Designing a nanobody against a No apical meristem-associated domain

The target was a No apical meristem-associated C-terminal domain-containing protein from Dichanthelium oligosanthes, possibly just one domain of it. The site lay mostly on helices, with a little intervening loop, and mixed hydrophobic, polar and charged side chains.

Target sequence: MKVSDEWRQDFQRKIELKEKAVQQVDREYALRERDMDYKIMMTNTDNLNPAQRQYIMMQQTEILRKFGINDRPS

Starting nanobody: QVQLQESGGGLVAAGGSLRLSCAASGNISSIQLVGWYRQAPGKERELVASITSGGLTNYADSVKGRFTISRDNAKNTVYLAMASLKPEDTAVYYCAAASDLESVLAMLGGEGADYWGQGTQVTVSS

In silico complex, binder last:
């Protein structure tokens, strides 16, 4: 009885701390990814060489796929 | 802060092969592009090969079909496998890396990088 109560409380506390840490890390990654995505989508490809253009276009395609823009009814 | 350590250079006969290694340490999660430059005596530095964090590769025309860039994420290491080596491949080879969009574009334009290794000499004898 005593052991099960202490274990349950400690386990619950550890889960809550882990969830909080994961949420903070997820938020930081999302903000960084959003900023990178905006920069990629706003890149002017007119003055890029073939390797640079391929990189940007592939990244832009992945961003559009990630947001499901290709799935929208047209 | 990213540190790059090259290895694998040396002397090899024409037609031979070498594999260069570039081990990365420090804040490596930020790296978006790793590449190899080379500089022969009296010549400008040129980008030879590059690989993105997503695995997209690019090669200079002079090495296509002979050189292969690859990466081992478990070891944080990028390799340049060089085959059918020619005397004109003789140069100091530098590993380089970029962490943001502006630097990636600069590297792919052959201009420069955020981080550089010390260089490793490759000499191909005829």
């Amino acid at each position: 009885m005593k052991v099960s109560d202490e274990w349950r409380q400690d386990f619950q506390r550890k889960i809550e701390l882990k969830e909080k840490a994961v949420q903070q890390v997820d938020r930081e990654y999302a903000l960084r990814e959003r900023d990178m995505d905006y920069k990629i989508m706003m890149t002017n490809t007119d003055n890029l060489n073939p390797a640079q253009r391929q990189y940007i276009m592939m990244q832009q395609t992945e961003i559009l796929r990630k947001f499901g823009i290709n799935d929208r009814p047209s | 802060q990213v540190q790059l350590q090259e290895s694998g250079g040396g002397l090899v006969a024409a037609g031979g092969s070498l594999r260069l290694s570039c081990a990365a340490s420090g804040n490596i999660s930020s790296i978006q592009l790793v590449g190899w430059y080379r500089q022969a005596p009296g010549k400008e530095r040129e980008l030879v090969a590059s690989i993105t964090s997503g695995g997209l590769t690019n090669y200079a025309d002079s090495v296509k079909g002979r050189f292969t860039i690859s990466r081992d994420n478990a070891k944080n290491t990028v390799y340049l496998a060089m085959a059918s080596l020619k005397p004109e491949d003789t140069a100091v080879y530098y590993c380089a890396a970029a962490s943001d969009l502006e630097s990636v574009l600069a590297m792919l334009g052959g201009e420069g990088a955020d981080y550089w290794g010390q260089g490793t000499q490759v000499t191909v004898s005829s």

Residues are numbered sequentially along each chain, not by an antibody scheme. All structures and binding effects here were computed, and none has been checked by experiment.

At the start, the binder's CDR1 placed Gln32 against target Met36. In CDR2, Thr52 met target Tyr55, and Leu56 met target Gln54 and Met58. CDR3 supplied Leu101, Val104, Leu105 and Leu108, which lay along the target from Met36 to Ile56. Each round mutated the running best and was compared with it, and every mutation named is in the binder.

Round 1. S30G/L101E was predicted to be harmful. Binder Leu101 had rested against target Met36, Lys39 and Ile40, while Ser30 in CDR1 only grazed target Arg32. The variant could not be placed reliably. A charge beside hydrophobic residues may have been costly, or glycine may have loosened CDR1. The starting design remained the running best.

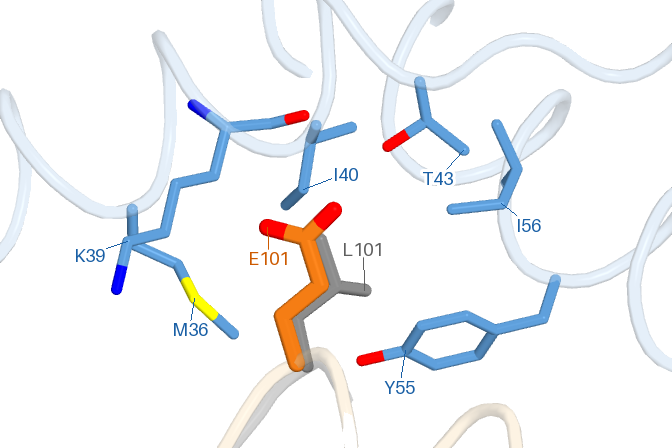
L101E overlaid on the earlier design's pose near target Met36, Lys39 and Ile40, with the old side chain gray, the new one orange and target residues blue. Only one of the repeated predictions is pictured each time, with dashes for its possible hydrogen bonds; the text goes by what most predictions agree on, which may be fewer bonds.

Round 2. L56F/N58F left predicted affinity about the same. In CDR2, Phe56 kept the contact with target Met58 but lost Gln54. Phe58 lay against target Ala51 and Tyr55, where asparagine had only brushed Ala51 and Gln54. The added aromatic surface brought no net benefit, and the pair was not kept.

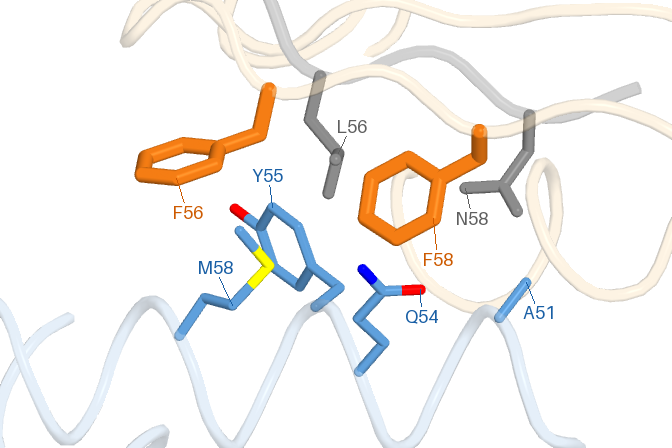
L56F/N58F with target Ala51, Gln54, Tyr55 and Met58.

Round 3. L101S was predicted to be harmless. Serine gave up target Met36 and Lys39, kept Ile40, and touched and hydrogen-bonded to Tyr55. Binder Gln32 also gained a hydrogen bond to that tyrosine, while binder Thr52 lost contact with it. The new polar bonds plausibly offset the lost packing. Leucine stayed, though it appeared replaceable.

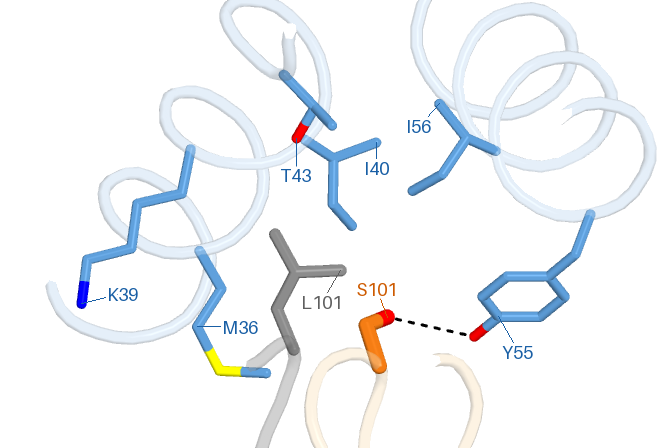
L101S among target Met36, Lys39, Ile40 and Tyr55.

Round 4. With L108W/G109H, the modelled interface deteriorated sharply. Binder Leu108 had fitted against target Ala51, Gln52 and Tyr55, with a backbone hydrogen bond to Asn49, and Gly109 had skimmed Asn49 and Gln52. No dependable pose emerged. Two bulky rings may have crowded this end of CDR3, and both were discarded.

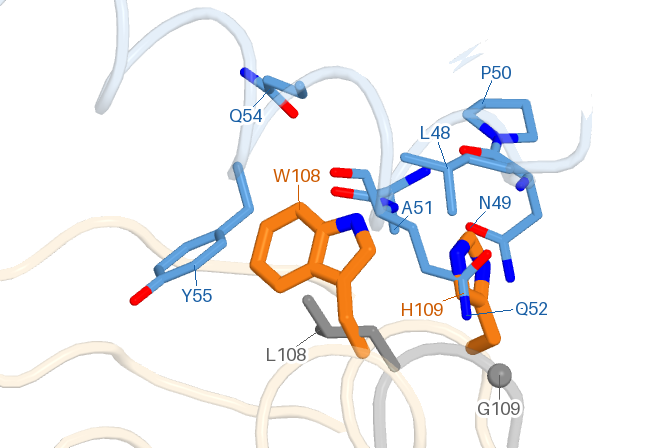
L108W/G109H laid onto the earlier design's pose, near target Asn49, Ala51, Gln52 and Tyr55.

Round 5. G55S/L56F/G109D raised predicted affinity. Binder Asp109 hydrogen-bonded to target Asn49, whose amide is a natural partner for a carboxylate. Binder Phe56 lay against target Met58 without reaching Gln54, and Ser55, like the glycine before it, made no consistent contact. Binder Leu101 also gained target Ile56. No single mutation could be credited, and all three entered the running best.

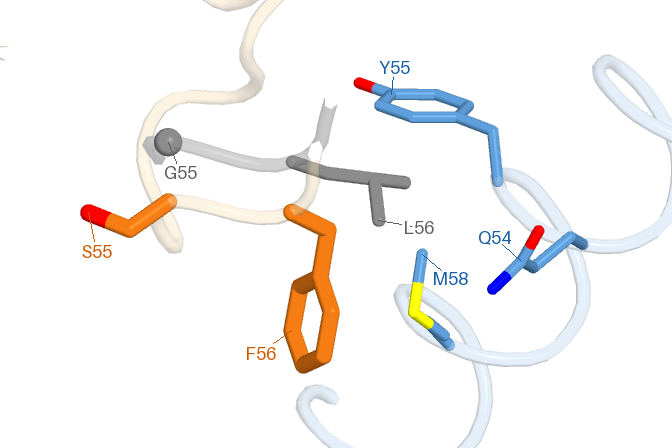
L56F and G55S with target Gln54, Tyr55 and Met58.

Round 6. S30I/F56Y was predicted to be helpful. Binder Ile30 settled against target Arg32, which serine had hardly reached, and binder Ser99 gained a backbone hydrogen bond to the same arginine. Arginine's aliphatic stem can offer a surface for a hydrophobic side chain. Binder Tyr56 met target Met58 much as phenylalanine had. Both mutations were carried forward.

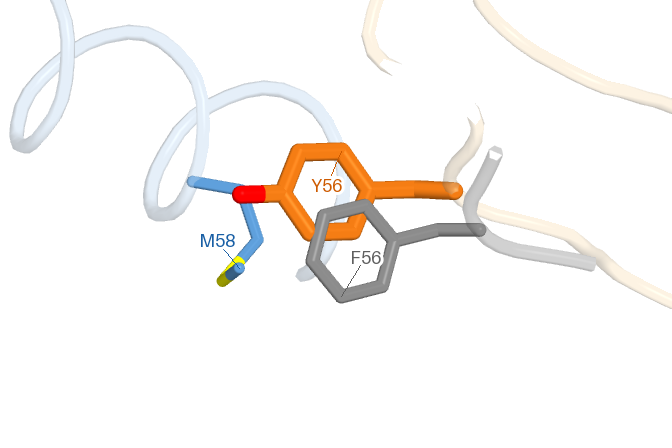
F56Y beside target Met58.

Round 7. Predicted affinity was much lower for N27H/N58R/L101H. In CDR1, His27 lost the hydrogen bond that asparagine had made to target Tyr29. Binder His101 held target Lys39 and Ile40 but lost Ile56. Binder Arg58 gained contact with target Ala51 and a hydrogen bond to Gln54. The losses may have outweighed these gains, and the set was dropped.

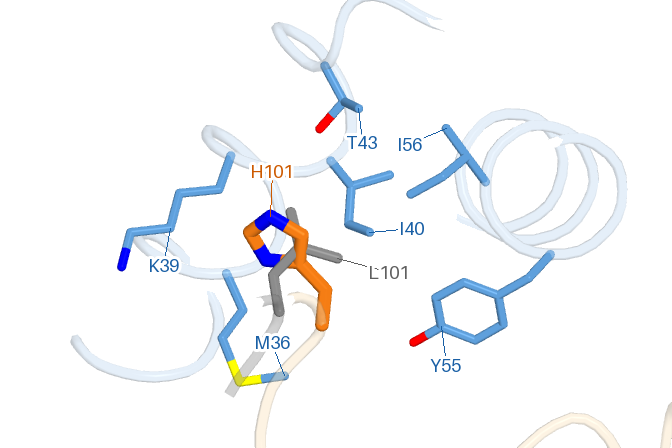
L101H among target Lys39, Ile40, Tyr55 and Ile56.

Round 8. Q32N/V104L was predicted to be very harmful. Binder Gln32 had touched target Met36, and binder Val104 had sat against target Tyr55. The variant's placement was too uncertain to read new contacts. Each mutation changed the side chain by only a methylene group, suggesting a close fit at one or both positions. Neither was kept.

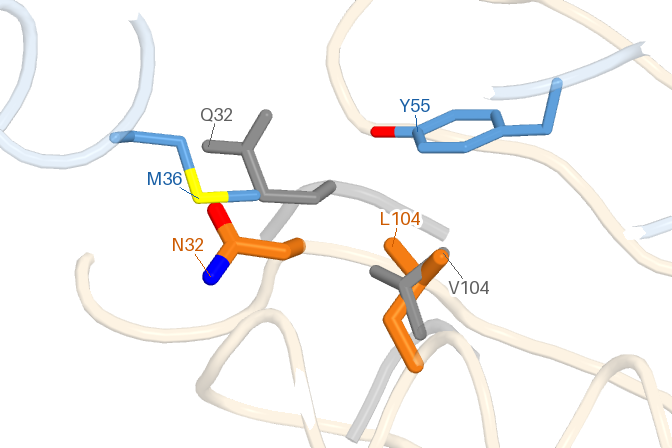
Q32N/V104L with target Met36 and Tyr55.

Round 9. The modelled interface deteriorated severely with N58S/V104I/L105V. Binder Leu105 had nestled against target Gln52 and Ile56, with a backbone hydrogen bond to Gln52, and Val104 had met target Tyr55. Binder Asn58 had been marginal. No trustworthy pose was found. The CDR3 swaps preserved hydrophobicity, so altered shape was a plausible cause. The running best stood.

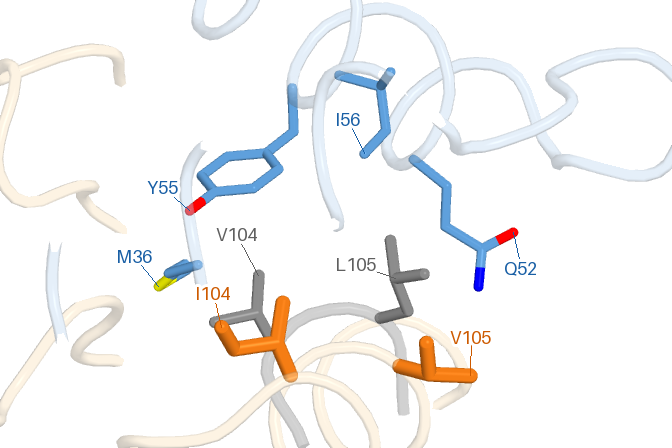
L105V and V104I superimposed on the earlier design's pose, near target Gln52, Tyr55 and Ile56.

Round 10. V104G gave far lower predicted affinity. It removed the side chain that lay against target Tyr55, and the binder no longer had a well-defined placement. As a lone mutation, it showed that the model depended on Val104, probably for covering the aromatic ring and perhaps for steadying CDR3. Valine was retained.

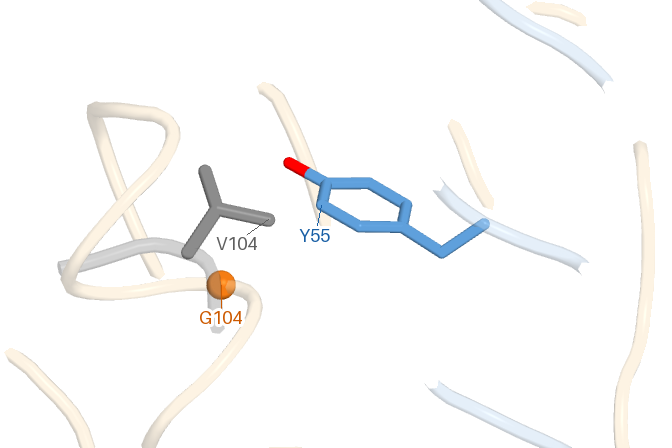
V104G next to target Tyr55.

Round 11. N27I/Q32M/T52V was predicted to be strongly harmful. Binder Ile27 could not make asparagine's hydrogen bond and scarcely reached target Tyr29. Binder Met32 still met target Met36, and binder Val52 added target Met58 to its contact with Tyr55. As in round 7, loss of the Asn27 bond accompanied a large decline, although other mutations came with it both times. The set was rejected.

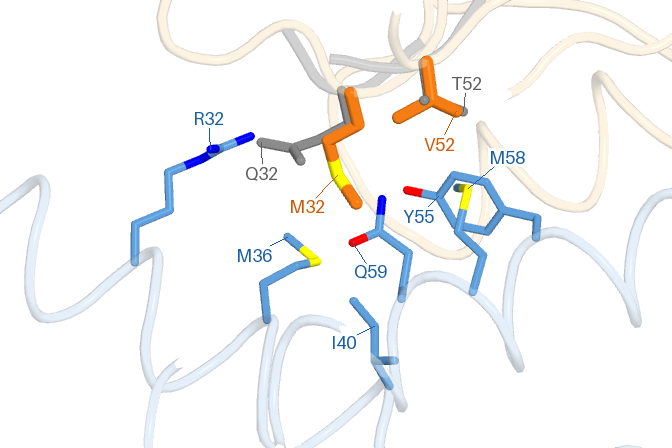
Q32M and T52V near target Met36, Tyr55 and Met58.

Round 12. With S29R, the modelled interface improved. Serine in CDR1 had made only glancing contact with target Tyr29. Arginine lay against that ring and formed a salt bridge with target Asp26. Its long stem and positive tip seemed well matched to an aromatic residue with an acid nearby. Arg29 joined the running best.

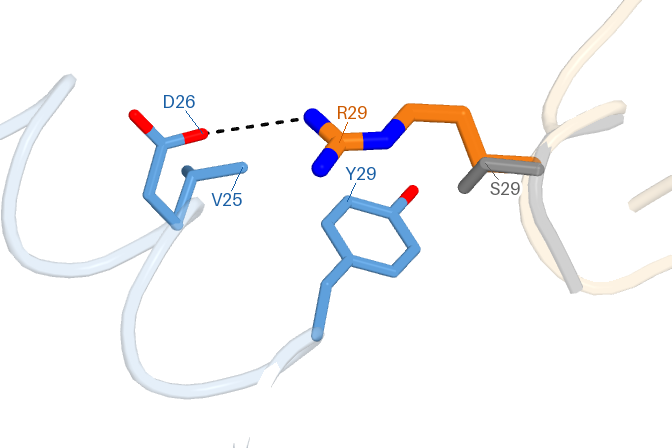
S29R with target Val25, Asp26 and Tyr29.

Round 13. R29V/I30L/Y56I lowered predicted affinity. Binder Val29 still touched target Tyr29 but could not form the salt bridge with Asp26. Binder Leu30 kept target Arg32 but lost the contact that isoleucine by then made with Tyr29. Binder Ile56 remained against target Met58. The weakened CDR1 contacts offered the likeliest explanation, and nothing was carried forward.

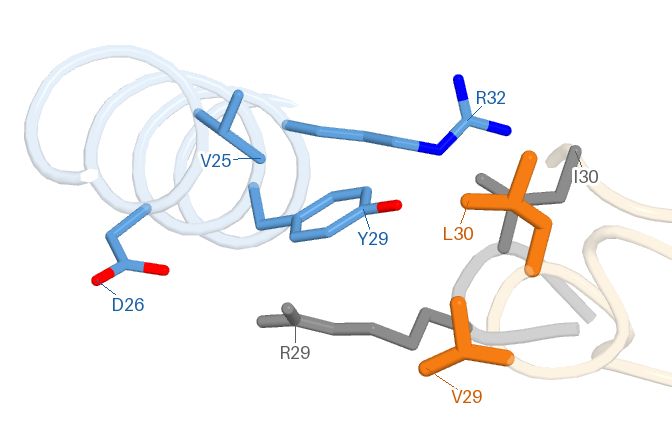
I30L and R29V near target Asp26, Tyr29 and Arg32.

Round 14. Y56F was predicted to be harmless, with no clear gain. Binder Phe56 lay against target Met58 and also reached Gln54. The tyrosine hydroxyl thus appeared dispensable, which pointed to Ile30 as the more likely source of the improvement in round 6. The running best kept Tyr56.

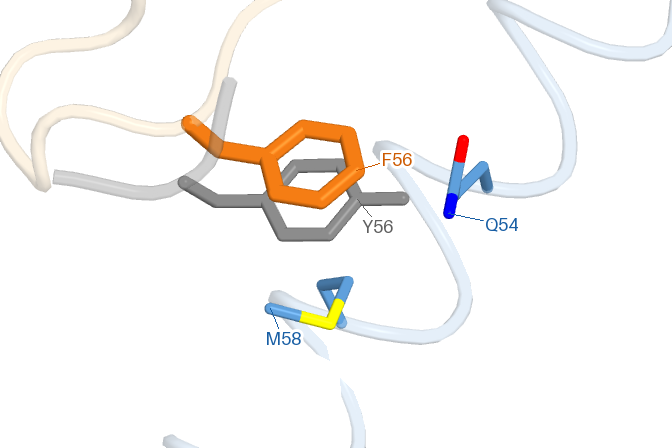
Y56F beside target Gln54 and Met58.

Round 15. The modelled interface deteriorated with R29G/D100A. Binder Gly29 lost the salt bridge to target Asp26 and nearly all contact with Tyr29. In CDR3, Asp100 had only skirted target Arg32 and Met36, and alanine merely brushed Met36. Losing arginine was the more evident cost, though this pair did not isolate it. Both mutations were dropped.

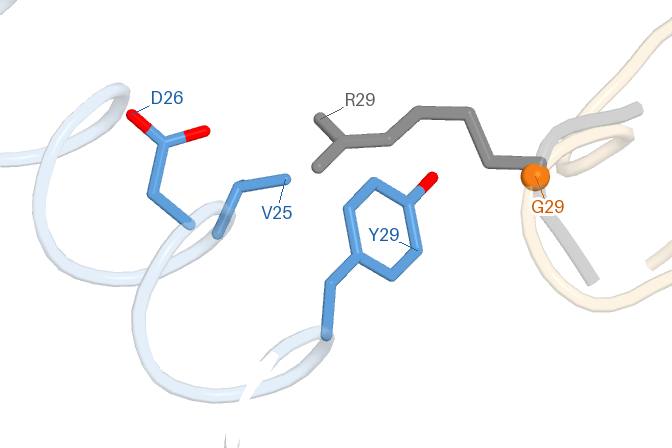
R29G with target Val25, Asp26 and Tyr29.

Round 16. Predicted affinity was essentially unchanged by D109G. Glycine gave up the hydrogen bond to target Asn49 and only lightly touched Asn49 and Gln52. The bond therefore seemed to contribute little in this background, leaving the source of the gain in round 5 unresolved. Asp109 stayed.

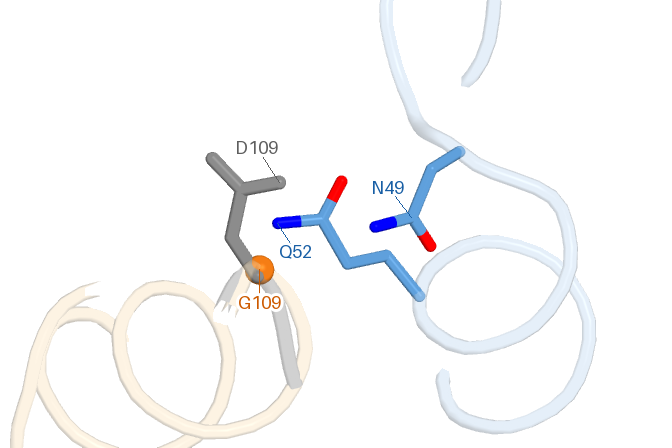
D109G near target Asn49 and Gln52.

Round 17. R29L/V104I/L105H was predicted to be severely harmful. It removed the binder's salt bridge to target Asp26 and altered the CDR3 residues facing target Gln52, Tyr55 and Ile56. The model could not settle on a pose. Disturbed CDR3 packing may have mattered most, since other variants lacking Arg29 had declined less. None of the three was adopted.

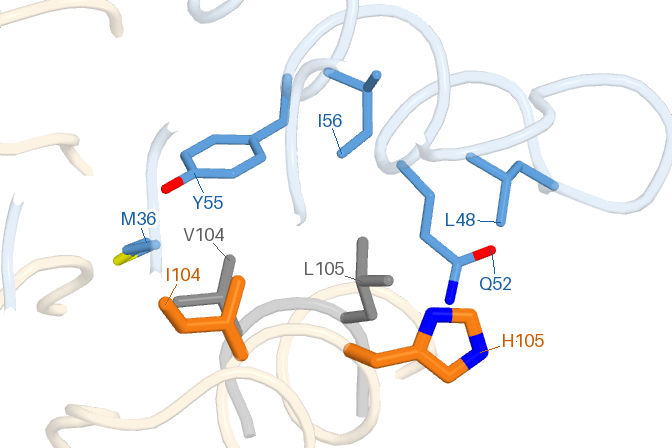
L105H and V104I overlaid on the earlier design's pose, near target Gln52, Tyr55 and Ile56.

Round 18. For R29S/D109G, predicted affinity was lower. Binder Ser29 touched and hydrogen-bonded to target Tyr29 but had no link to Asp26, and Gly109 again lost the bond to target Asn49. Because D109G alone had been neutral, the decline most likely came from removing arginine. The running best was unchanged.

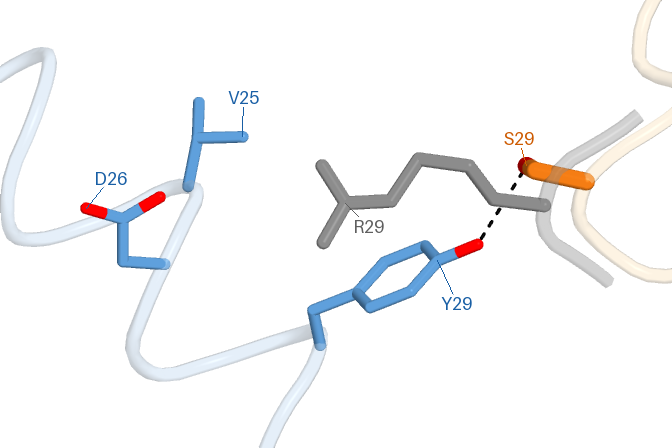
R29S with target Val25, Asp26 and Tyr29.

Round 19. T52S left the modelled interface about as good as before. Serine in CDR2 met target Tyr55 just as threonine had, suggesting that the extra methyl group contributed little. Thr52 was kept.

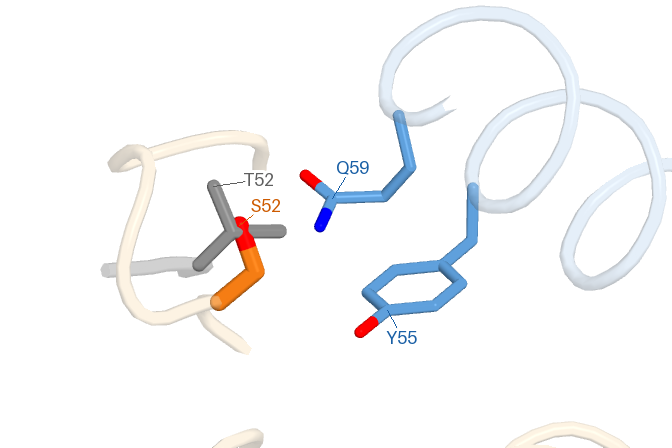
T52S beside target Tyr55 and Gln59.

The overall best was the design from round 12, which differed from the start by S29R/S30I/G55S/L56Y/G109D. Its predicted affinity was far higher than that of the starting nanobody, although the modelled interface carried only moderate confidence.

Final nanobody: QVQLQESGGGLVAAGGSLRLSCAASGNIRIIQLVGWYRQAPGKERELVASITSGSYTNYADSVKGRFTISRDNAKNTVYLAMASLKPEDTAVYYCAAASDLESVLAMLDGEGADYWGQGTQVTVSS

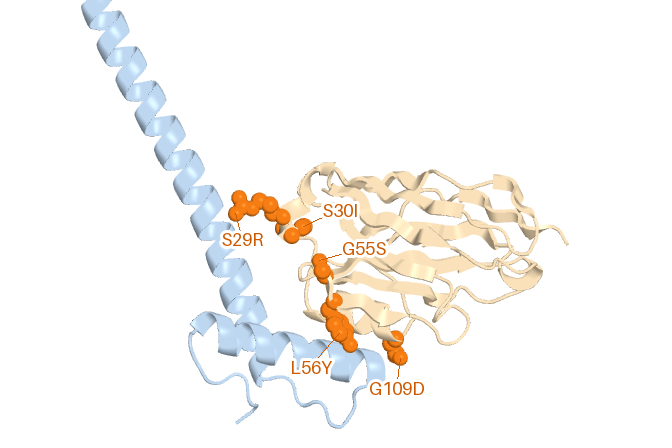
The whole final complex, with the target pale blue, the binder pale orange and the side chains that differ from the start shown as orange spheres.

The predictions favored a hydrophobic CDR3 surface fitted against target Ala51, Gln52, Tyr55 and Ile56. Binder Val104 had the clearest support, since glycine alone caused a large decline. Leu105 and Leu108 added packing and backbone hydrogen bonds to target Gln52 and Asn49. Every variant that touched these three positions fared much worse, though most carried several mutations. Nearby, binder Glu102 formed a salt bridge with target Lys39 in the final model, but its contribution was never tested.

In CDR1, the predictions favored a long, positive side chain at binder position 29, where arginine reached both target Asp26 and Tyr29. They also supported isoleucine at position 30, against target Tyr29 and Arg32. Less directly, they favored keeping binder Asn27 for its hydrogen bond to target Tyr29, and binder Gln32 against target Met36.

Other binder positions were more forgiving. Position 56 accepted tyrosine or phenylalanine against target Met58, position 52 threonine or serine, position 101 leucine or serine, and position 109 aspartate or glycine. The changes to avoid, on these predictions, were removing Arg29 and resizing the side chains at 104, 105 and 108, even by swaps that look conservative. Glutamate or histidine at 101 also deserved caution, though each was tried only alongside other mutations.